Q: The target is a hemerythrin-like domain-containing protein from Flavihumibacter: MQRAEALQPLSRQHKAALMTCLLVRKGVSRQAPIATIVDFIRKSWEQDIAPHMAAEENVLLPLLNSHPKGKAFAATILRDHDLIRTSITHLPMDGTNYRLLGDIADMLEQHIRYEERIVFQEMQAFIPADTLNKLHITESSTAPVCNTYPVHFWE

The starting nanobody is: QVQLQESGGGLVQAGGSLRLSCAVSGSIYRILYMGWYRQAPGKQREFVASIIGGNLINYRDSVKGRFTISRDNAKNTVYLQMNSLKPEDTAVYYCNAEVKQNPTTSTSYDYWGQGTQVTVSS

Backbone model:
């Protein structure tokens, strides 16, 4: 099933976020300096991930909640968002470890794949195309942090 | 509207143990984060331990293996079991929680307790 045009902006943002997850896991595997990986995650959160989650929460979740089949999807998405947001915003300056960083990357990747493979596929089937086409997702003109971060700790 | 109350501090000899408790009360839908911080006189507040969601646990390196964080969701309470205490563990210990009050929004707030004194004598 092709991605509905109205959802394509979110899918593009998901591709960038998956790259972010990959780079974090590479940094963990190579035992790159933890402070650098944390800085990368925080910048990715502020510029890319937090606005993406806000767009989903403000635009996508109300649509899902308006359909009986969408309510469980909306609840799961918000629960995942709460966990990811809390994990990133409470990263300690001292005491962060590689396991925590890897867990954050895994949670974010699993969440993105849930949205792409399950939620977007299902909602395209039970939400009329005319209703989907009323979604308006604003995209940033700024390149994602995974493309611009100056310290290539993953190499 | 949300309040955190620490208890369990006190004076203990080096090598001893204490168990801190932090009860969260008020208008609570879900507690997203619970953590312990400490502040010695003249020093900045520092992270000690945290639990995120149900099972993401982290410790400051200097307490790892000696301190154990846990939570009781039914009581909205977080615990810090402190074993093998050292004089350098002497500080005021603060509880911190991020609390979500409404199930349908992303809005949450951080709250702090008033602190409990832990003094470890040599």
């Amino acid at each position: 099933m092709q991605r509905a045009e109205a959802l394509q902006p979110l899918s593009r943002q998901h591709k960038a976020a998956l790259m972010t997850c990959l780079l974090v896991r590479k940094g963990v595997s190579r035992q790159a300096p933890i402070a650098t990986i944390v800085d990368f995650i925080r910048k990715s959160w502020e510029q890319d991930i937090a606005p993406h989650m806000a767009a989903e929460e403000n635009v996508l979740l109300p649509l899902l909640n308006s359909h009986p089949k969408g309510k469980a999807f909306a609840a799961t998405i918000l629960r995942d968002h709460d966990l990811i947001r809390t994990s990133i915003t409470h990263l300690p300056m001292d005491g962060t470890n590689y396991r925590l960083l890897g867990d954050i990357a895994d949670m974010l990747e699993q969440h993105i794949r849930y949205e792409e493979r399950i939620v977007f596929q299902e909602m395209q089937a039970f939400i009329p195309a005319d209703t989907l086409n009323k979604l308006h997702i604003t995209e940033s003109s700024t390149a994602p942090v995974c493309n611009t971060y100056p310290v290539h700790f993953w190499e | 509207q949300v309040q955190l109350q620490e208890s369990g501090g006190g004076l203990v000899q080096a090598g001893g143990s204490l168990r801190l408790s932090c009860a969260v009360s008020g208008s609570i839908y879900r507690i997203l984060y619970m953590g312990w911080y400490r502040q010695a006189p003249g020093k900045q507040r520092e992270f000690v331990a945290s639990i995120i969601g149900g099972n993401l646990i982290n410790y400051r390196d200097s307490v790892k293996g000696r301190f154990t964080i846990s939570r009781d969701n039914a009581k909205n309470t977080v615990y810090l079991q402190m074993n093998s205490l050292k004089p350098e563990d002497t500080a005021v210990y603060y509880c911190n929680a991020e609390v979500k009050q409404n199930p349908t929004t992303s809005t949450s707030y951080d709250y702090w307790g008033q602190g409990t004194q832990v003094t470890v004598s040599s």

A: All structures and outcomes here are computed predictions, untested by experiment.

Q: Numbering each chain sequentially, what do glutamine in place of the binder's Leu32, valine in place of Tyr33 and tyrosine in place of Thr105 do to binding?

A: They weaken predicted binding greatly. In the starting design, Leu32 in CDR1 rests against the target's Asp82 and Thr86, Tyr33 against its Thr86 and His90, and Thr105 grazes its Leu78. The candidate cannot be placed reliably, perhaps because polar glutamine and smaller valine cover that helix poorly.

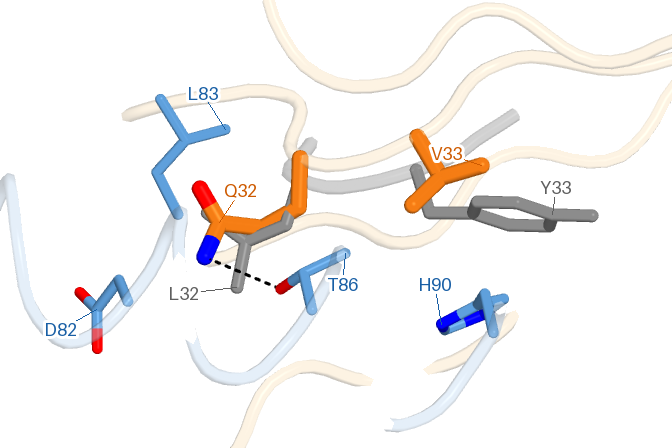
Gln32 and Val33 (orange) in place of leucine and tyrosine (gray), with target Asp82, Thr86 and His90 (blue). Dashes in these pictures mark polar contacts in a single prediction; some don't hold up in repeat predictions, and the text doesn't count them.

Q: With tyrosine in place of Asn58 and valine in place of Lys100, how does the binder compare with the incumbent, the best design so far?

A: It is predicted to bind far worse. Asn58 in CDR2 hydrogen-bonds to the target's Gly95 backbone and Asn97 and touches its Leu100, while Lys100 in CDR3 forms a salt bridge with target Asp82. Valine cannot pair with that charge, but without a dependable pose neither substitution can be singled out.

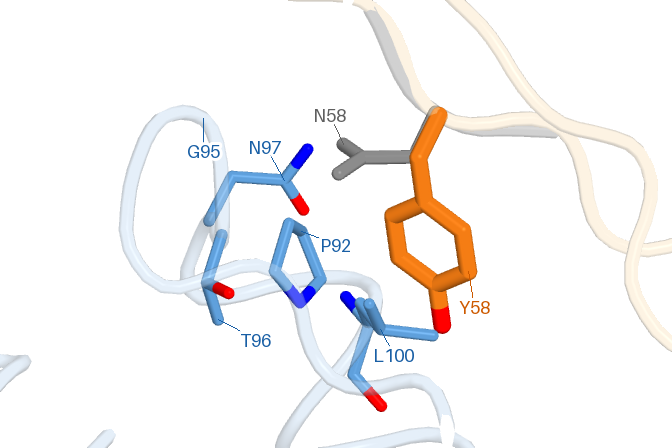
Tyrosine in place of Asn58, overlaid on the earlier pose near target Gly95, Asn97 and Leu100.

Q: Is binding enhanced by isoleucine in place of Asp110?

A: No, it is essentially unaltered in the prediction. Either side chain only brushes target His90. Binder Leu56 shifts from target Met107 to Leu100, and binder Glu98 loses its hydrogen bond to target Thr86. The starting design remains the incumbent.

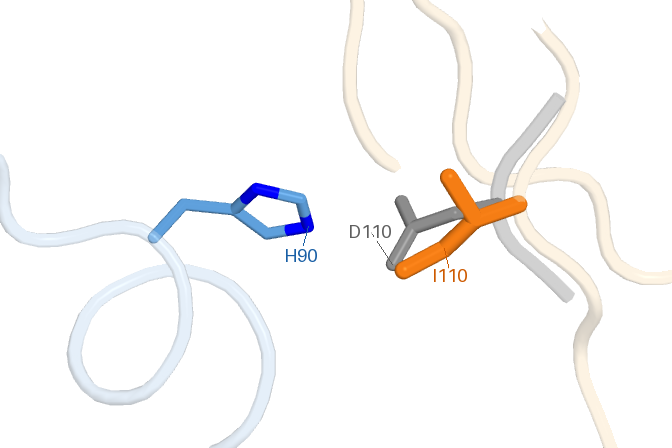
Isoleucine in place of Asp110, with target His90.

Q: Up, down or flat: how does binding move with threonine in place of Tyr33 and glutamine in place of both Asn58 and Glu98?

A: Sharply down, as modelled. The substitutions remove the ring lying on the target's Thr86 and His90, neutralize the acid hydrogen-bonded to them, and lengthen the amide that meets its Gly95 and Asn97. No trustworthy complex emerges to show which matters most.

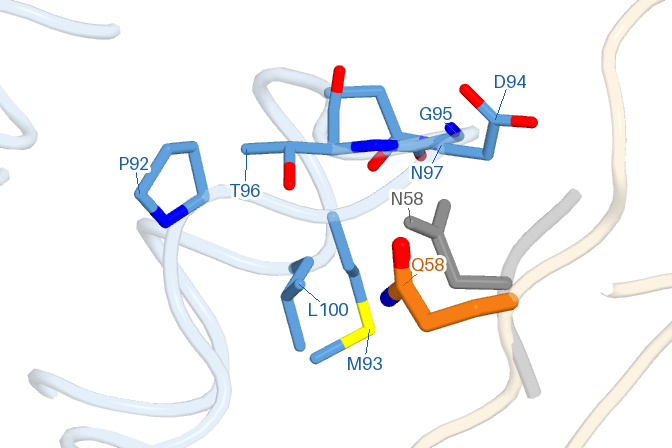
Glutamine in place of Asn58, with target Pro92, Gly95, Asn97 and Leu100.

Q: Say whether phenylalanine in place of Asn58, with isoleucine in place of Tyr59, raises binding.

A: It does, by a large predicted margin, making this the incumbent. Position 58 gives up hydrogen bonds to the target's Gly95 and Asn97 and sets a ring against its Leu91, Pro92 and Leu100. Position 59 skims target Gly95 either way. Covering that nonpolar patch is the likely benefit, though the substitutions are not tested separately.

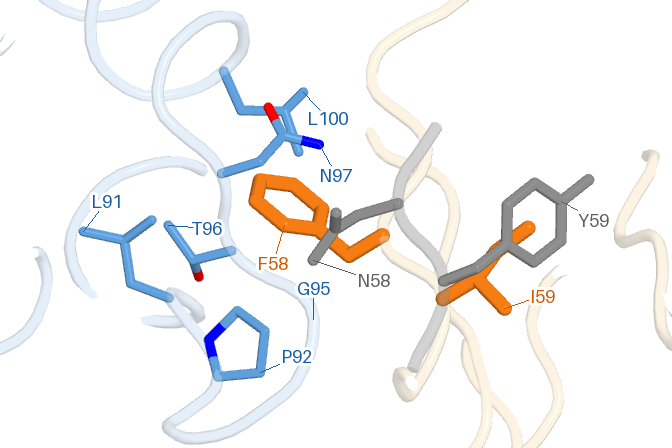
Phe58 and Ile59 in place of asparagine and tyrosine, with target Leu91, Pro92, Gly95 and Leu100.

Q: What does glycine in place of Arg30 do to binding?

A: It strengthens predicted binding and is carried forward. Arg30 in CDR1 sits near the target's Arg79, another positive charge. Glycine makes no lasting contact, so the gain plausibly comes from relieving repulsion. Binder Leu56 also moves from target Met107 to Leu100.

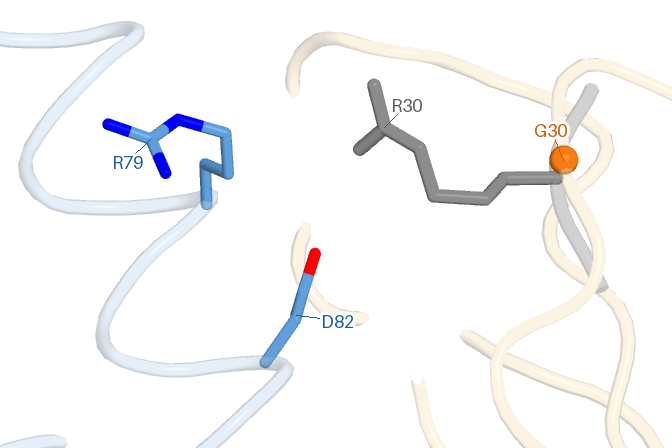
Glycine in place of Arg30, with target Arg79 and Asp82.

Q: With asparagine in place of Phe58, tyrosine in place of Ile59 and aspartate in place of Glu98, how does the candidate compare?

A: It is expected to bind far worse than the incumbent. Asn58 recovers its hydrogen bonds but forfeits the ring's nonpolar packing. The shorter Asp98 touches target His90 without glutamate's hydrogen bond, and the backbone of binder Asp61 lets go of target Asp94. Any of these losses may contribute.

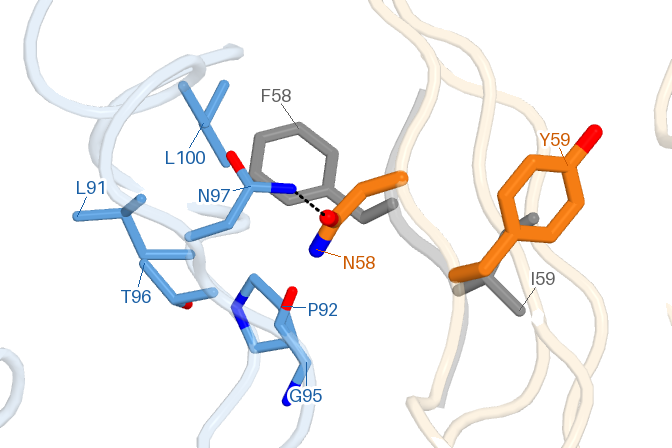
Asn58 and Tyr59 in place of phenylalanine and isoleucine, with target Pro92, Gly95, Asn97 and Leu100.

Q: Is binding enhanced by methionine in place of Pro103 and arginine in place of Thr107?

A: No, computed binding is greatly diminished. Before and after, CDR3 position 103 only grazes target Leu78 and position 107 has no stable partner, so the contacts do not explain the drop.

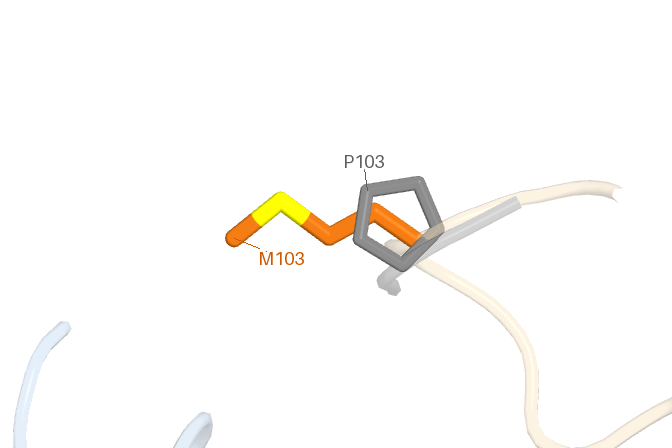
Methionine in place of Pro103, with no target residue near enough to draw.

Q: Up, down or flat for lysine in place of Glu98, methionine in place of Pro103 and glutamate in place of Tyr109?

A: Up in the prediction, and all three enter the incumbent. Lys98 drops glutamate's hydrogen bond to target His90 and just brushes target Thr86. That histidine gains other binder partners: Phe47 and Ile52 pack against it, Ser50 hydrogen-bonds to it, and Phe58 now meets it instead of target Leu91. This rearrangement may explain the gain, though no substitution is isolated. Met103 stays peripheral and Glu109 has no steady contact. Methionine's presence here casts suspicion on Arg107 in the previous candidate.

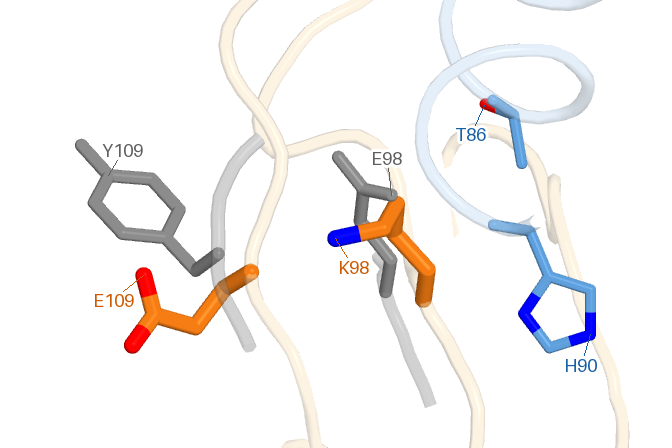
Lys98 and Glu109 in place of glutamate and tyrosine, with target Thr86 and His90.

Q: Say whether binding rises with serine in place of Phe58, alanine in place of Met103 and aspartate in place of Thr104.

A: It doesn't; predicted binding falls. Little Ser58 keeps the target's Pro92 but loses its His90 and Leu100, and binder Phe47, Ser50 and Ile52 also leave that histidine. Positions 103 and 104 still only skim target Leu78, making the missing ring the likelier cause.

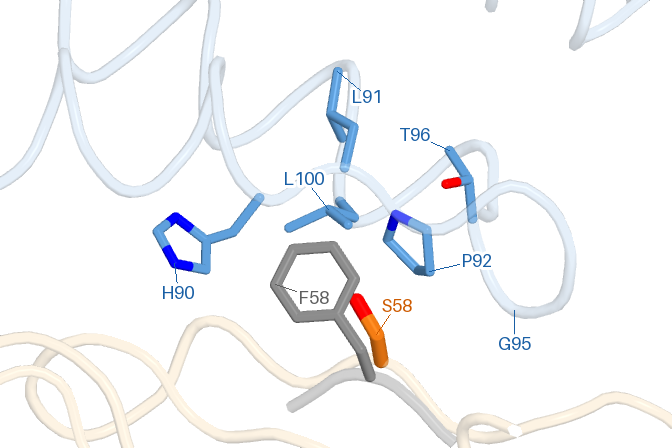
Serine in place of Phe58, with target His90, Pro92 and Leu100.

Q: What does aspartate in place of Lys98 do?

A: It weakens modelled binding severely. Asp98 settles against target His90, which loses its contacts with binder Phe47, Ser50 and Ile52. Those are also absent with Glu98, suggesting that an acid here engages the histidine at the expense of a better arrangement.

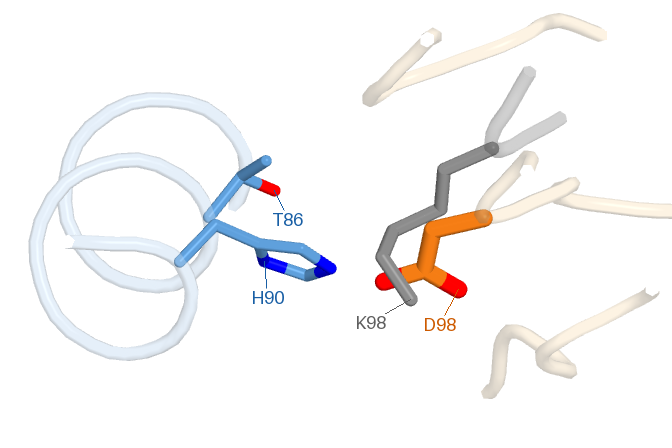
Aspartate in place of Lys98, with target Thr86 and His90.

Q: With isoleucine in place of Thr104, how does the binder compare with the incumbent?

A: It is predicted to bind comparably, so the incumbent stays. Both residues scarcely reach target Leu78, apparently leaving the extra nonpolar surface little to cover. Binder Leu32 picks up target Thr86 without evident benefit.

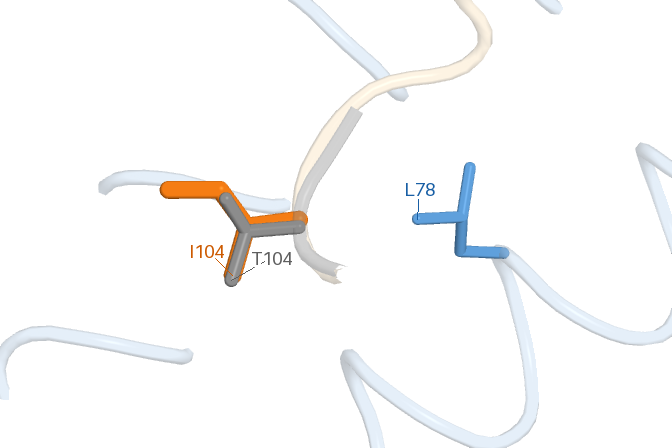
Isoleucine in place of Thr104, with target Leu78.

Q: Is binding enhanced by serine in place of Tyr33?

A: No, predicted binding is much diminished. The tyrosine lies against target His90, whereas serine merely grazes target Thr86. Binder Phe47 also loses the target's His90 and Pro92, and binder Ser106 its hydrogen bond to target Glu57. The ring seems to support the interface beyond its own contact.

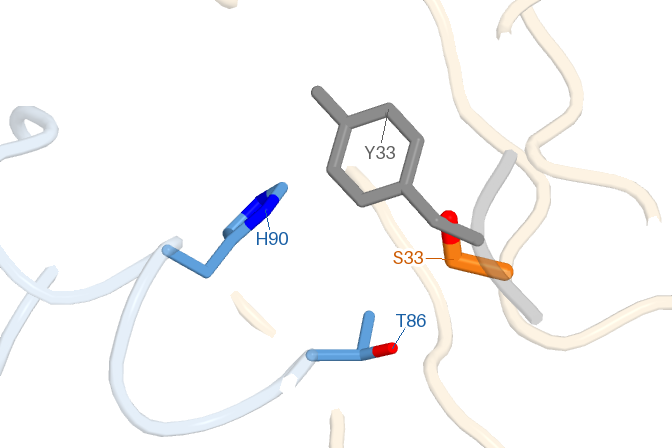
Serine in place of Tyr33, with target Thr86 and His90.

Q: Up, down or flat for valine in place of Leu32?

A: Far down, as computed. Leucine rests on the target's Asp82, while valine touches its Leu83 and Thr86 as well, and binder Ser106 loses its bond to target Glu57. The shorter, beta-branched side chain may seat the binder differently, but the contacts hardly explain so large a loss.

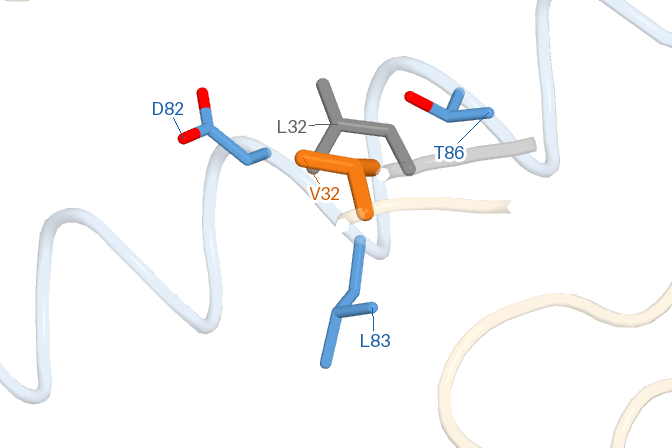
Valine in place of Leu32, with target Asp82, Leu83 and Thr86.

Q: Say whether binding rises with serine in place of Phe58, tyrosine in place of Ile59 and proline in place of Ser106.

A: It doesn't; it drops steeply in the prediction. Ser58 hardly reaches the patch the ring covers, Tyr59 remains marginal, and target His90 loses binder Phe47, Ser50 and Ile52. Pro106 leans on the target's Glu57 and Leu78 but cannot donate serine's hydrogen bond. Both ends of the interface probably suffer.

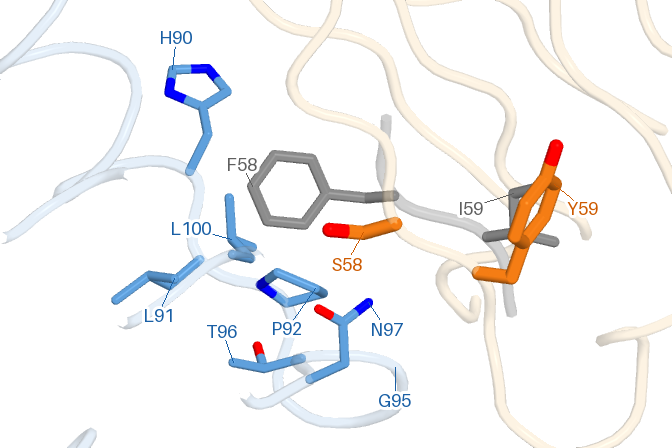
Ser58 and Tyr59 in place of phenylalanine and isoleucine, with target His90, Pro92, Gly95 and Leu100.

Q: What do methionine in place of Leu32 and tyrosine in place of Phe58 do?

A: They weaken predicted binding greatly. Met32 keeps the target's Asp82 and adds its Thr86. Tyr58 retains the ring's packing and hydrogen-bonds to the target backbone at Ser87 and His90. However, binder Phe47 leaves that histidine, and target Asp94 loses packing from binder Arg60 and the backbone bond from binder Asp61. Accommodating the hydroxyl may displace the framework, though methionine could also be responsible.

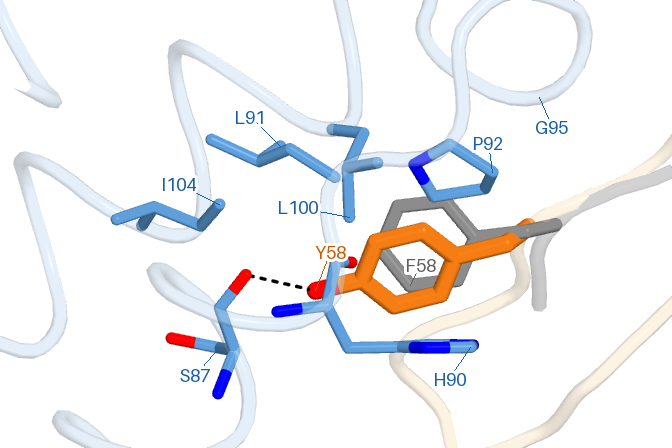
Tyrosine in place of Phe58, with target Ser87, His90, Pro92 and Leu100.

Q: With leucine in place of Ile52 and methionine in place of Phe58, how does the candidate compare?

A: Its expected binding is far worse. The incumbent's Ile52 fits against the target's Thr86 and His90, and its Phe58 against target His90, Pro92 and Leu100. Both replacements are hydrophobic, yet no convincing pose results, suggesting that shape matters too.

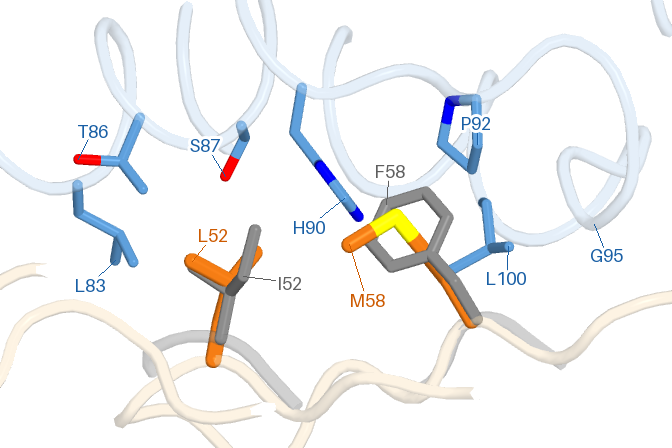
Leu52 and Met58 in place of isoleucine and phenylalanine, overlaid on the earlier pose near target Thr86, His90 and Pro92.

Q: Is binding enhanced by alanine in place of Gly53 and asparagine in place of Ser106?

A: No, modelled binding is heavily diminished. Position 53 still brushes target Leu83, and Asn106 keeps the hydrogen bond to target Glu57. But binder Phe47 and Ser50 lose target His90, and binder Arg60 no longer packs against target Asp94. Added bulk at either position may nudge the binder aside.

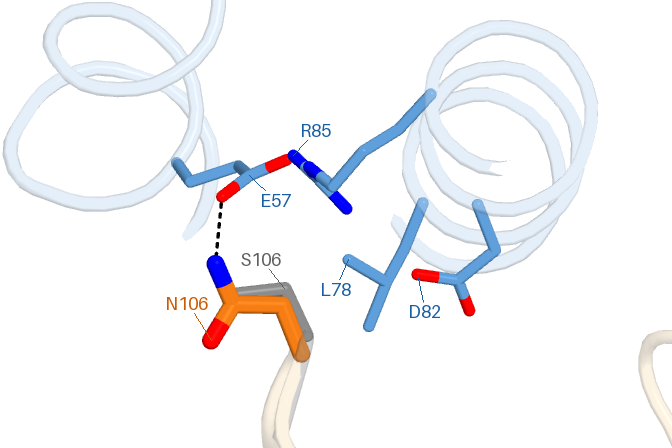
Asparagine in place of Ser106, with target Glu57, Leu78, Asp82 and Arg85.

Q: Which design is best overall?

A: The one carrying Gly30, Phe58, Ile59, Lys98, Met103 and Glu109, which has a confidently modelled interface and is predicted to bind far better than the start: QVQLQESGGGLVQAGGSLRLSCAVSGSIYGILYMGWYRQAPGKQREFVASIIGGNLIFIRDSVKGRFTISRDNAKNTVYLQMNSLKPEDTAVYYCNAKVKQNMTTSTSEDYWGQGTQVTVSS

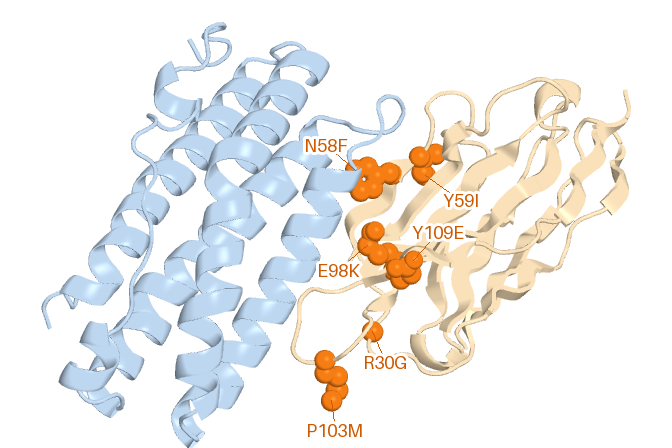
The final complex, with the target pale blue, the binder pale orange and side chains that differ from the start as orange spheres.

Q: What does this target want from a binder?

A: The predictions favor closely fitted aromatic and nonpolar side chains around the target's His90, Pro92 and Leu100. The binder supplies Tyr33, Phe47, Ile52, Leu56 and Phe58, with Ser50 hydrogen-bonding to the histidine. Nearby, binder Leu32 rests on target Asp82, binder Lys100 and Arg60 form salt bridges with target Asp82 and Asp94 respectively, and binder Ser106 hydrogen-bonds to target Glu57.

On the binder, they disfavor arginine at 30, a small residue at 33, valine at 32 and an acid at 98, where lysine fares better. Every candidate replacing Phe58 also does worse, though always alongside other substitutions. Extra hydrophobicity at the fringe, at 104 or 110, brings no predicted gain, and added contacts do not appear to pay when established ones are lost.